# A Helical Minibinder Against Ribonuclease H from Coemansia

The target is ribonuclease H from Coemansia; the sequence may be one domain of it.

Target sequence: MALVVYTGSSCIYPGTNKASAGVGVYLGHGNRRNFSGRLPGSDQTSQRAELSAIKRALLILGSPSMKPRIEDEPVFIKTRSKYAIGCVTEWPLKWVRNGWVSSRGLPIANKDLIIDIITLMLLSPYKVHFIHTPAATDDESSMRAQAMAFKAARRSC

Starting minibinder sequence: MSIKEEFREELKEEAKELKSGGGDPEKLLTFVIKVYQKQESKLSFSDFLDEFRKYFRKLKKALK

This is the structural model for those sequences.
Amino acid sequence: MALVVYTGSSCIYPGTNKASAGVGVYLGHGNRRNFSGRLPGSDQTSQRAELSAIKRALLILGSPSMKPRIEDEPVFIKTRSKYAIGCVTEWPLKWVRNGWVSSRGLPIANKDLIIDIITLMLLSPYKVHFIHTPAATDDESSMRAQAMAFKAARRSC
Amino acid sequence: MSIKEEFREELKEEAKELKSGGGDPEKLLTFVIKVYQKQESKLSFSDFLDEFRKYFRKLKKALK
């Protein structure tokens, strides 16, 4: 049975000074490693929450108490975010060449998280795969990860 | 997967620095992408990252 990690992210009041984002990671019912928490830092955006959910999933997978069942066991990280997948699997090729700037000449947003995630992927004991799960096709586990993120986004500091 | 010999010493240094907590992750990613492009790999970047991961993990283990 494949190891699947479900991520969720939520940002309420996006684009305002009251923006608040949350992150969810679900590994199964009653799993001690399930995570629900607010997006850290002052920059509260949907995109940072999407990336932070993947970072948290990789941190959990890299925990000393987690060991793959076989060498290079595949893990499938589910996310609603094509943006996050592009950031960590494709777009860095051009960004490293151009000095991490957009077509408008502005610094690439979220570079810190993108580099952190790729570093965690390179250090991972698992072969990491990403699966895009559009909201319309969410299964129950993906919906749980999303609910955990939404709950965290509503939490007071 | 074959990392050309010319890159192997730099890889050892990057692995050593990351193990000690002193490494620069951006420098490592820049290096990985440099290797990918210079070796003209037929793999997708994503598949190359995984091959690099396997090599890098073996290298880190050997540095003990």

Every structure here is computed, and so is every outcome: each verdict reflects how a structure prediction model rates the mutant's interface, not a binding measurement.

## L28->F, L29->F and F45->I

The first mutant puts phenylalanine at L28 and L29 on binder helix 2 and isoleucine at F45 on helix 3. The combination is computed to be strongly unfavorable, so the start remains the current lead. F28 still lies against target L122, and I45 against target L93. F29 keeps V96, W100 and I118 and adds P92 and I115, but neighboring T30 loses V96 and I33 loses P92 and L93. The bulkier rings may disturb their neighbors, though the three mutations cannot be separated.

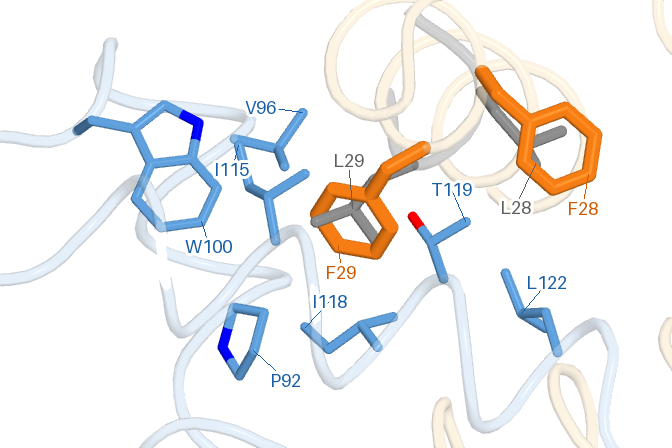
L28->F and L29->F, with target residues including V96, W100, I118 and L122; the old side chains are gray, the new ones orange and the target's residues blue. The close-ups each come from a single predicted structure, whose polar contacts are dashed; a bond that most other predictions lack is treated as absent in the text.

## R57->F

R57, on binder helix 3, becomes phenylalanine. This is computed to be unfavorable, and the current lead stands. The arginine side chain hydrogen-bonds to the backbone of target L123 and rests against S124 and P125. F57 makes no lasting contact with the target. The likely reason is that phenylalanine's nonpolar side chain cannot replace the lost hydrogen bond.

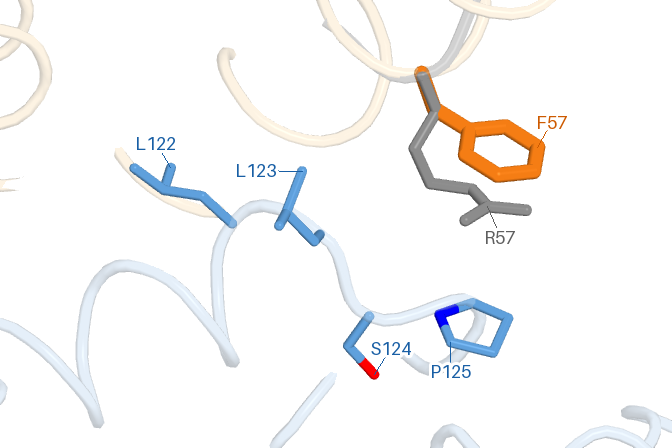
R57->F beside target residues L122, L123, S124 and P125.

## Q37->Y, D50->S and R53->V

This mutant changes Q37 on helix 2 together with D50 and R53 on helix 3. The set is computed to be unfavorable and is not carried forward. Y37 does well locally, keeping target R97 and adding L93 through both packing and a hydrogen bond to its backbone. Elsewhere, S50 loses the salt bridge to target K127. V53 keeps only L122, giving up a salt bridge to D72, contact with S124 and hydrogen bonds to the backbone of S124 and Y126. The lost polar contacts probably outweigh the gain at Y37, but the mutant does not show which mutation matters most.

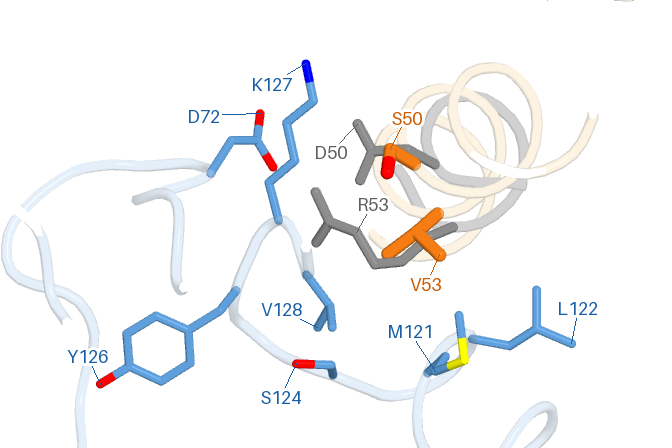
D50->S and R53->V near target residues D72, L122, S124, Y126 and K127.

## K60->I

K60, near the end of helix 3, becomes isoleucine. The mutation is computed to be favorable, and I60 is carried forward in the new current lead. The direct contacts do not explain this: lysine lies against target L123, whereas isoleucine only grazes it. Nearby R57 now reaches L123 with its side chain as well, while Q37 loses its firm contact with R97. A nonpolar side chain may simply suit the neighborhood of L123 better than a charged one.

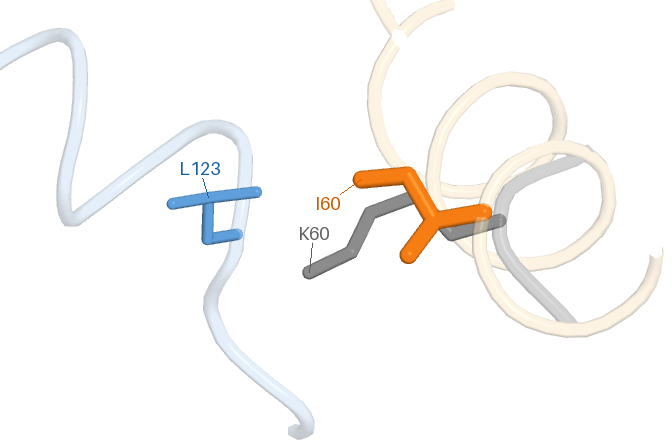
K60->I beside target residue L123.

## G22->K

G22 sits in the loop before binder helix 2, and here it becomes lysine. The mutation is computed to be neutral, so the current lead keeps its glycine. Neither residue has a lasting contact with the target, which fits the absence of a clear effect.

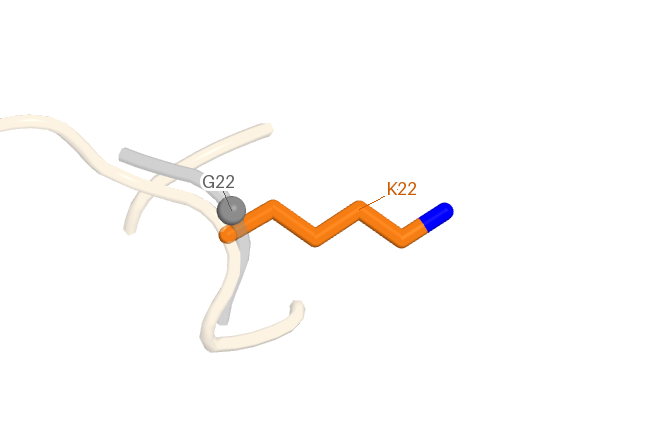
G22->K in the binder loop, with no target residue close enough to be drawn.

## Q37->D

Q37, on helix 2, becomes aspartate. The change is computed to be neutral, and glutamine stays in the current lead. Q37 touches target L93 and R97 only lightly, while D37 forms a salt bridge with R97, as opposite charges allow. At the same time, binder I33 loses P92. The new salt bridge brings no clear predicted benefit.

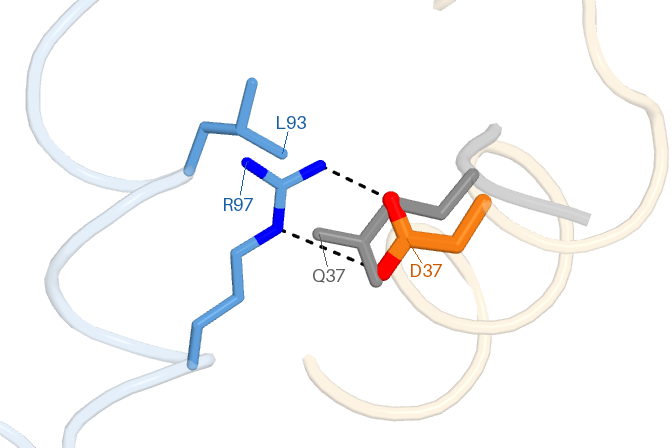
Q37->D with target residues L93 and R97.

## Y36->L, R53->W and K54->Y

This mutant replaces Y36 on helix 2 and R53 and K54 on helix 3. Together the mutations are computed to be strongly unfavorable, and none is kept. L36 still meets target L93, and Y54 still meets D72. W53 contacts D72, L122, Y126 and K127 and hydrogen-bonds to the backbone of S124 and Y126, but it cannot form arginine's salt bridge with D72. Farther away, L29 and T30 lose V96, and I33 loses P92. Losing a charge partner for D72 may contribute, though the combination hides each mutation's share.

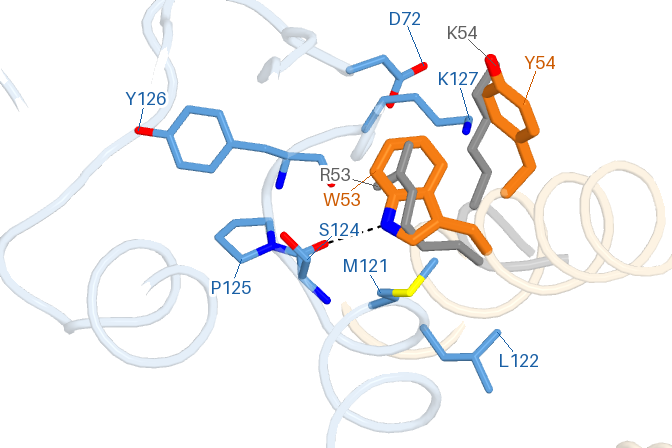
R53->W and K54->Y around target residues D72, L122, S124, Y126 and K127.

## L29->V

L29, facing the target from helix 2, becomes valine. This is computed to be neutral, and leucine remains in the current lead. Valine keeps target W100 and I118 and gains I115, but gives up V96. T30 also loses V96, while binder K34 picks it up. Both side chains are nonpolar, so the smaller one probably still suits this greasy surface.

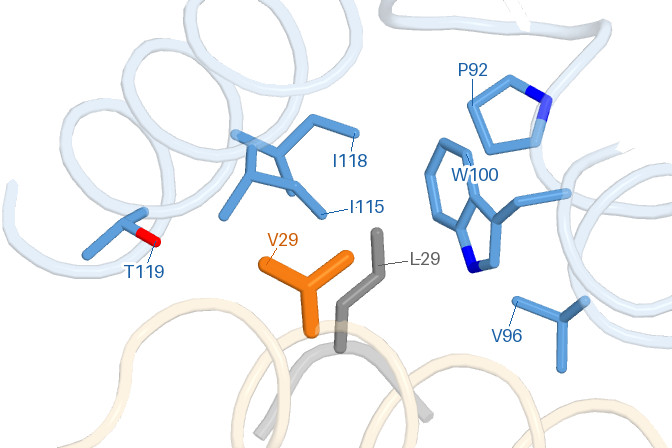
L29->V among target residues V96, W100, I115 and I118.

## L49->E

L49, on helix 3, becomes glutamate. The mutation is computed to be strongly unfavorable, so the current lead is unchanged. Leucine only brushes target V88 and L122. Glutamate contacts L122 more firmly and even gains a salt bridge with K127, yet L28 loses L122, L29 loses V96 and D50 loses its packing against K127. A charge among these nonpolar residues is a plausible cost that the salt bridge does not repay.

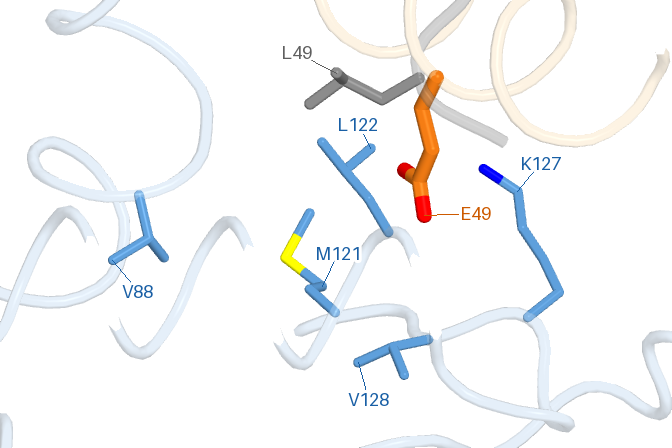
L49->E near target residues V88, L122 and K127.

## D50->S

D50, on helix 3, becomes serine, this time alone. The mutation is computed to be neutral, and aspartate stays. S50 still touches target K127 but, being uncharged, loses the salt bridge. F52 gains L122, while L29 loses V96 and R53 loses its packing against S124. The salt bridge to K127 therefore seems dispensable in this background.

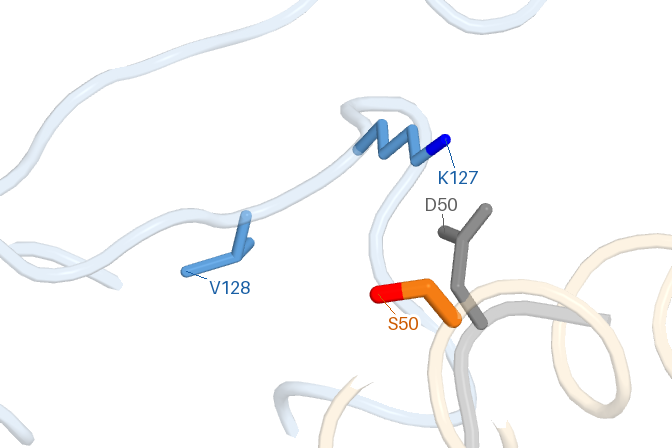
D50->S beside target residues K127 and V128.

## R53->F, K54->Y and F56->Y

Three helix 3 residues change: R53 to phenylalanine, and K54 and F56 to tyrosine. The mutant is computed to be strongly unfavorable and is set aside. In the current lead, R53 pairs with target D72 and hydrogen-bonds to the backbone of S124, K54 lies against D72, and F56 meets L123. The model cannot place the mutant reliably, so there are no new contacts to compare. Removing two positive charges near acidic D72 may hurt, but the cause stays open.

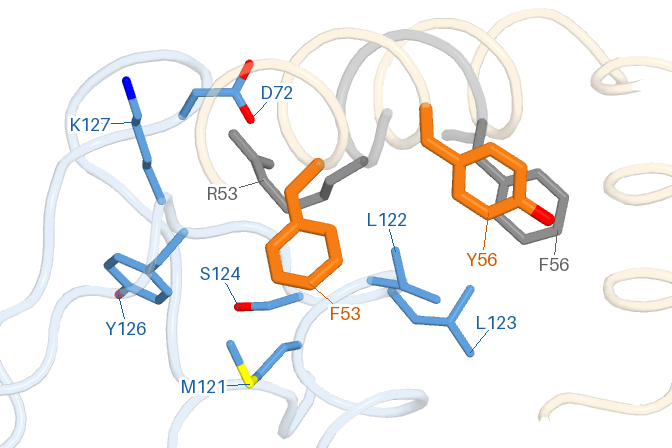
R53->F and F56->Y near target residues D72, L122, L123, S124 and Y126.

## I33->V, F56->I and K61->R

This mutant changes I33 on helix 2 and F56 and K61 on helix 3. The set is computed to be favorable, and V33, I56 and R61 join I60 in the new current lead. V33 keeps target L93 and V96 but releases P92. I56 exchanges F56's packing on L123 for a light touch on L122. R61 forms a salt bridge with E71, where K61 has no lasting contact. That new charge pair is the clearest gain, although the three mutations are not tested apart.

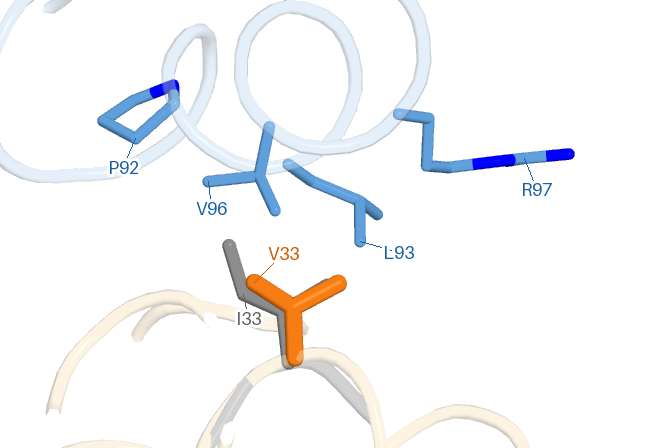
I33->V beside target residues P92, L93, V96 and R97.

## Q37->D, S44->P and D47->E

Here Q37 on helix 2, S44 in the following loop and D47 on helix 3 all change. The combination is computed to be neutral, and the current lead keeps its original residues. D37 exchanges packing on target R97 for a salt bridge, and E47 forms another with K127. P44 grazes E90, and S46 gains hydrogen bonds to E90. These added polar contacts bring no clear predicted advantage, and the contacts do not show why.

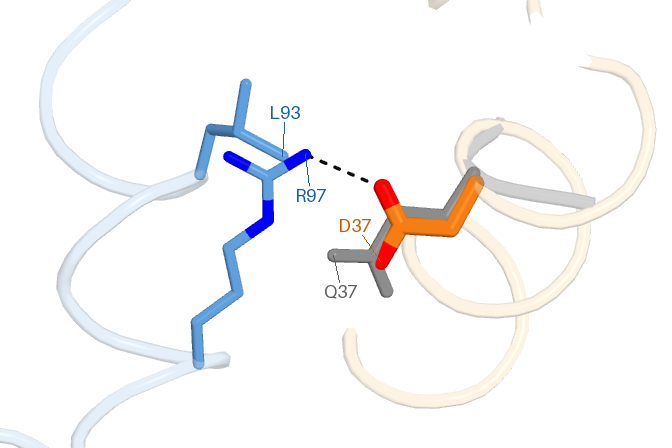
Q37->D with target residues L93 and R97.

## E26->S, L49->I and R57->Q

This mutant alters E26 on helix 2 and L49 and R57 on helix 3. It is computed to be unfavorable, and the current lead stays. S26 loses the salt bridge to target K111 and barely reaches I115. I49 lightly touches I118, M121 and L122. Q57 hydrogen-bonds to the backbone of L122, L123 and S124 but no longer packs on P125. The missing charge pair at K111 is one plausible cost, though not an isolated one.

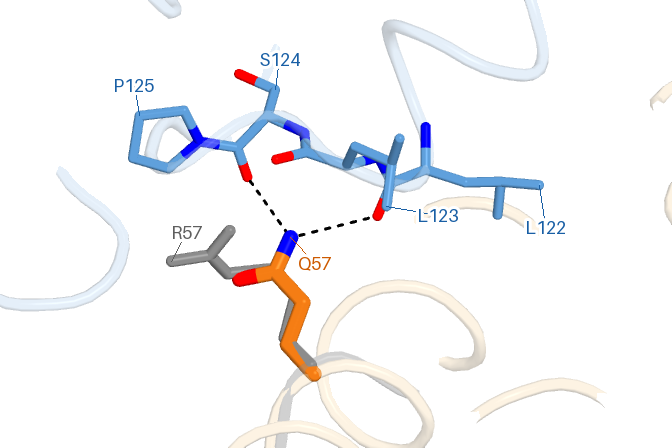
R57->Q beside target residues L122, L123, S124 and P125.

## F52->G, K54->R and R61->K

Three helix 3 positions change in this mutant. Together they are computed to be unfavorable, so F52, K54 and R61 remain. G52 has no side chain with which to hold target L122, and contact there becomes slight. R54 adds a salt bridge to D72, but K61 loses the one to E71. The losses at positions 52 and 61 probably outweigh the gain at 54, in unknown proportion.

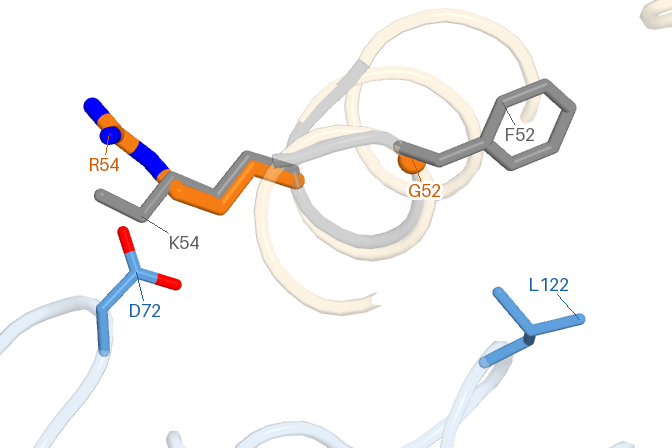
F52->G and K54->R with target residues D72 and L122.

## S46->G

S46, near the start of helix 3, becomes glycine. This is computed to be neutral, and serine is retained. S46 rests against target T89; G46 instead makes a hydrogen bond between its backbone and that of T89. One modest contact replaces another, which may explain the even result.

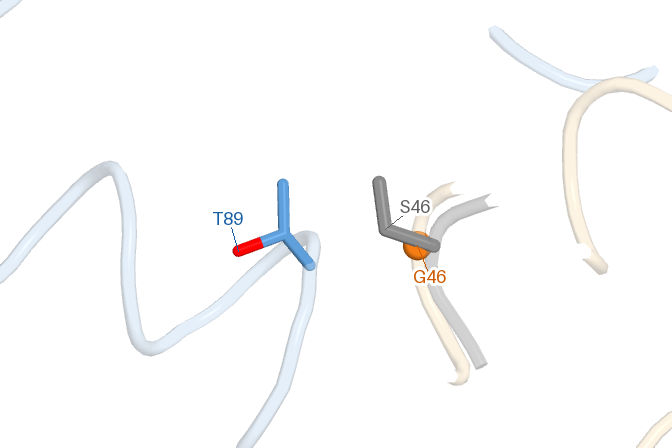
S46->G beside target residue T89.

## E26->F, F45->T and D50->Q

This mutant changes E26 on helix 2 and F45 and D50 on helix 3. It is computed to be strongly unfavorable and is not adopted. In the current lead, E26 pairs with target K111, F45 lies against L93 and D50 pairs with K127. The predicted placement of the mutant is too uncertain for its contacts to be read. Losing two negative charges that face lysines may matter, but no single mutation can be blamed.

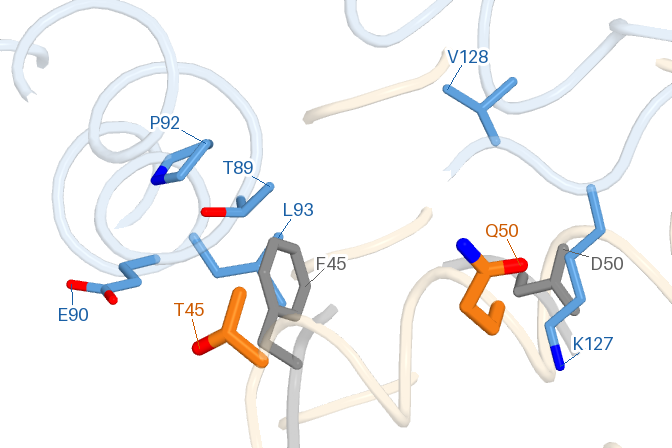
F45->T and D50->Q near target residues T89, P92, L93 and K127.

## V33->W

V33, on helix 2, becomes tryptophan. The mutation is computed to be strongly unfavorable, and valine stays in the current lead. W33 keeps target L93 and V96 and adds R97, yet its neighbors lose ground: T30 leaves V96, Y36 leaves L93 and Q37 leaves R97. The large ring system is probably too bulky here.

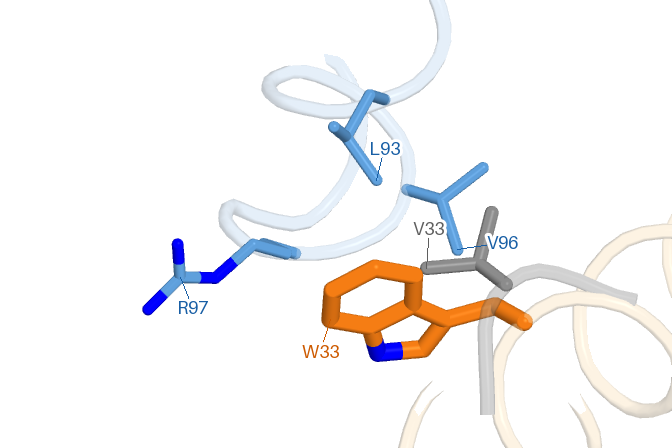
V33->W among target residues L93, V96 and R97.

## V33->I, I60->K and R61->K

This mutant changes V33 on helix 2 and I60 and R61 on helix 3. It is computed to be unfavorable, and the current lead holds. I33 regains target P92, and K60 grazes L123 just as I60 does. K61 loses the salt bridge with E71; D50 loses its salt bridge with K127, and R57 its hydrogen bond to the backbone of L123. The lost polar contacts offer a likely reason, without singling out one mutation.

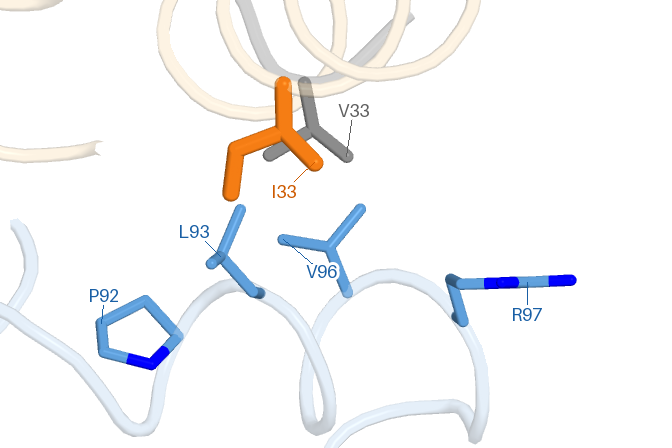
V33->I with target residues P92, L93, V96 and R97.

## The best design

The overall best is the current lead, which carries I33->V, F56->I, K60->I and K61->R. It is computed to be favorable relative to the start, with a confidently predicted interface.

Final minibinder sequence: MSIKEEFREELKEEAKELKSGGGDPEKLLTFVVKVYQKQESKLSFSDFLDEFRKYIRKLIRALK

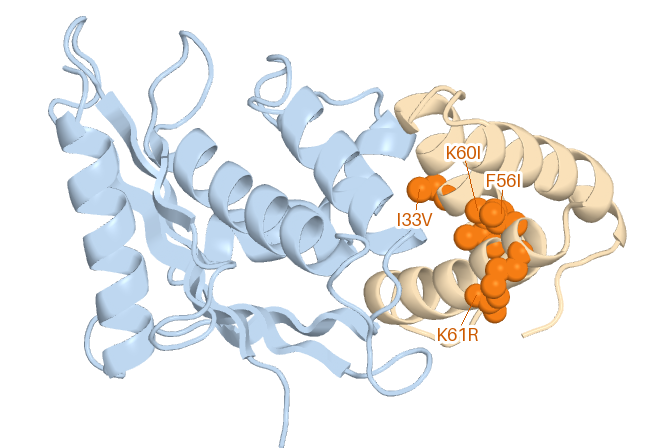
The whole final complex, with the target pale blue, the binder pale orange and the side chains that differ from the start as orange spheres.

## What this target wants from a binder

The predictions favor a nonpolar face on helix 2. Position 29 accepts leucine or valine against target V96, W100 and I118. Position 33 favors a compact side chain such as valine against L93 and V96, and tryptophan is best avoided. On helix 3, position 49 should stay nonpolar, since glutamate fares badly despite its salt bridge. Isoleucine suits position 60 near L123.

Arginine is the safest choice at position 57, where it reaches the backbone of L123; phenylalanine is unfavorable alone, and glutamine is so only within a combination. R53, facing D72 and the backbone of S124 and Y126, also looks worth keeping: valine, tryptophan and phenylalanine all appear in unfavorable sets, but none is tested alone. The same caution applies to E26 opposite K111, F45 against L93, F52 against L122 and R61 opposite E71.

Not every charge pair pays. Aspartate at 37 gains a salt bridge with R97 without clear benefit, and serine at 50 loses one with K127 without clear harm. The predictions thus favor compact nonpolar side chains at the greasy center and well-placed arginines near D72, E71 and the backbone around L123. They argue against oversized rings at position 33, and against trusting a new contact without checking what its neighbors lose.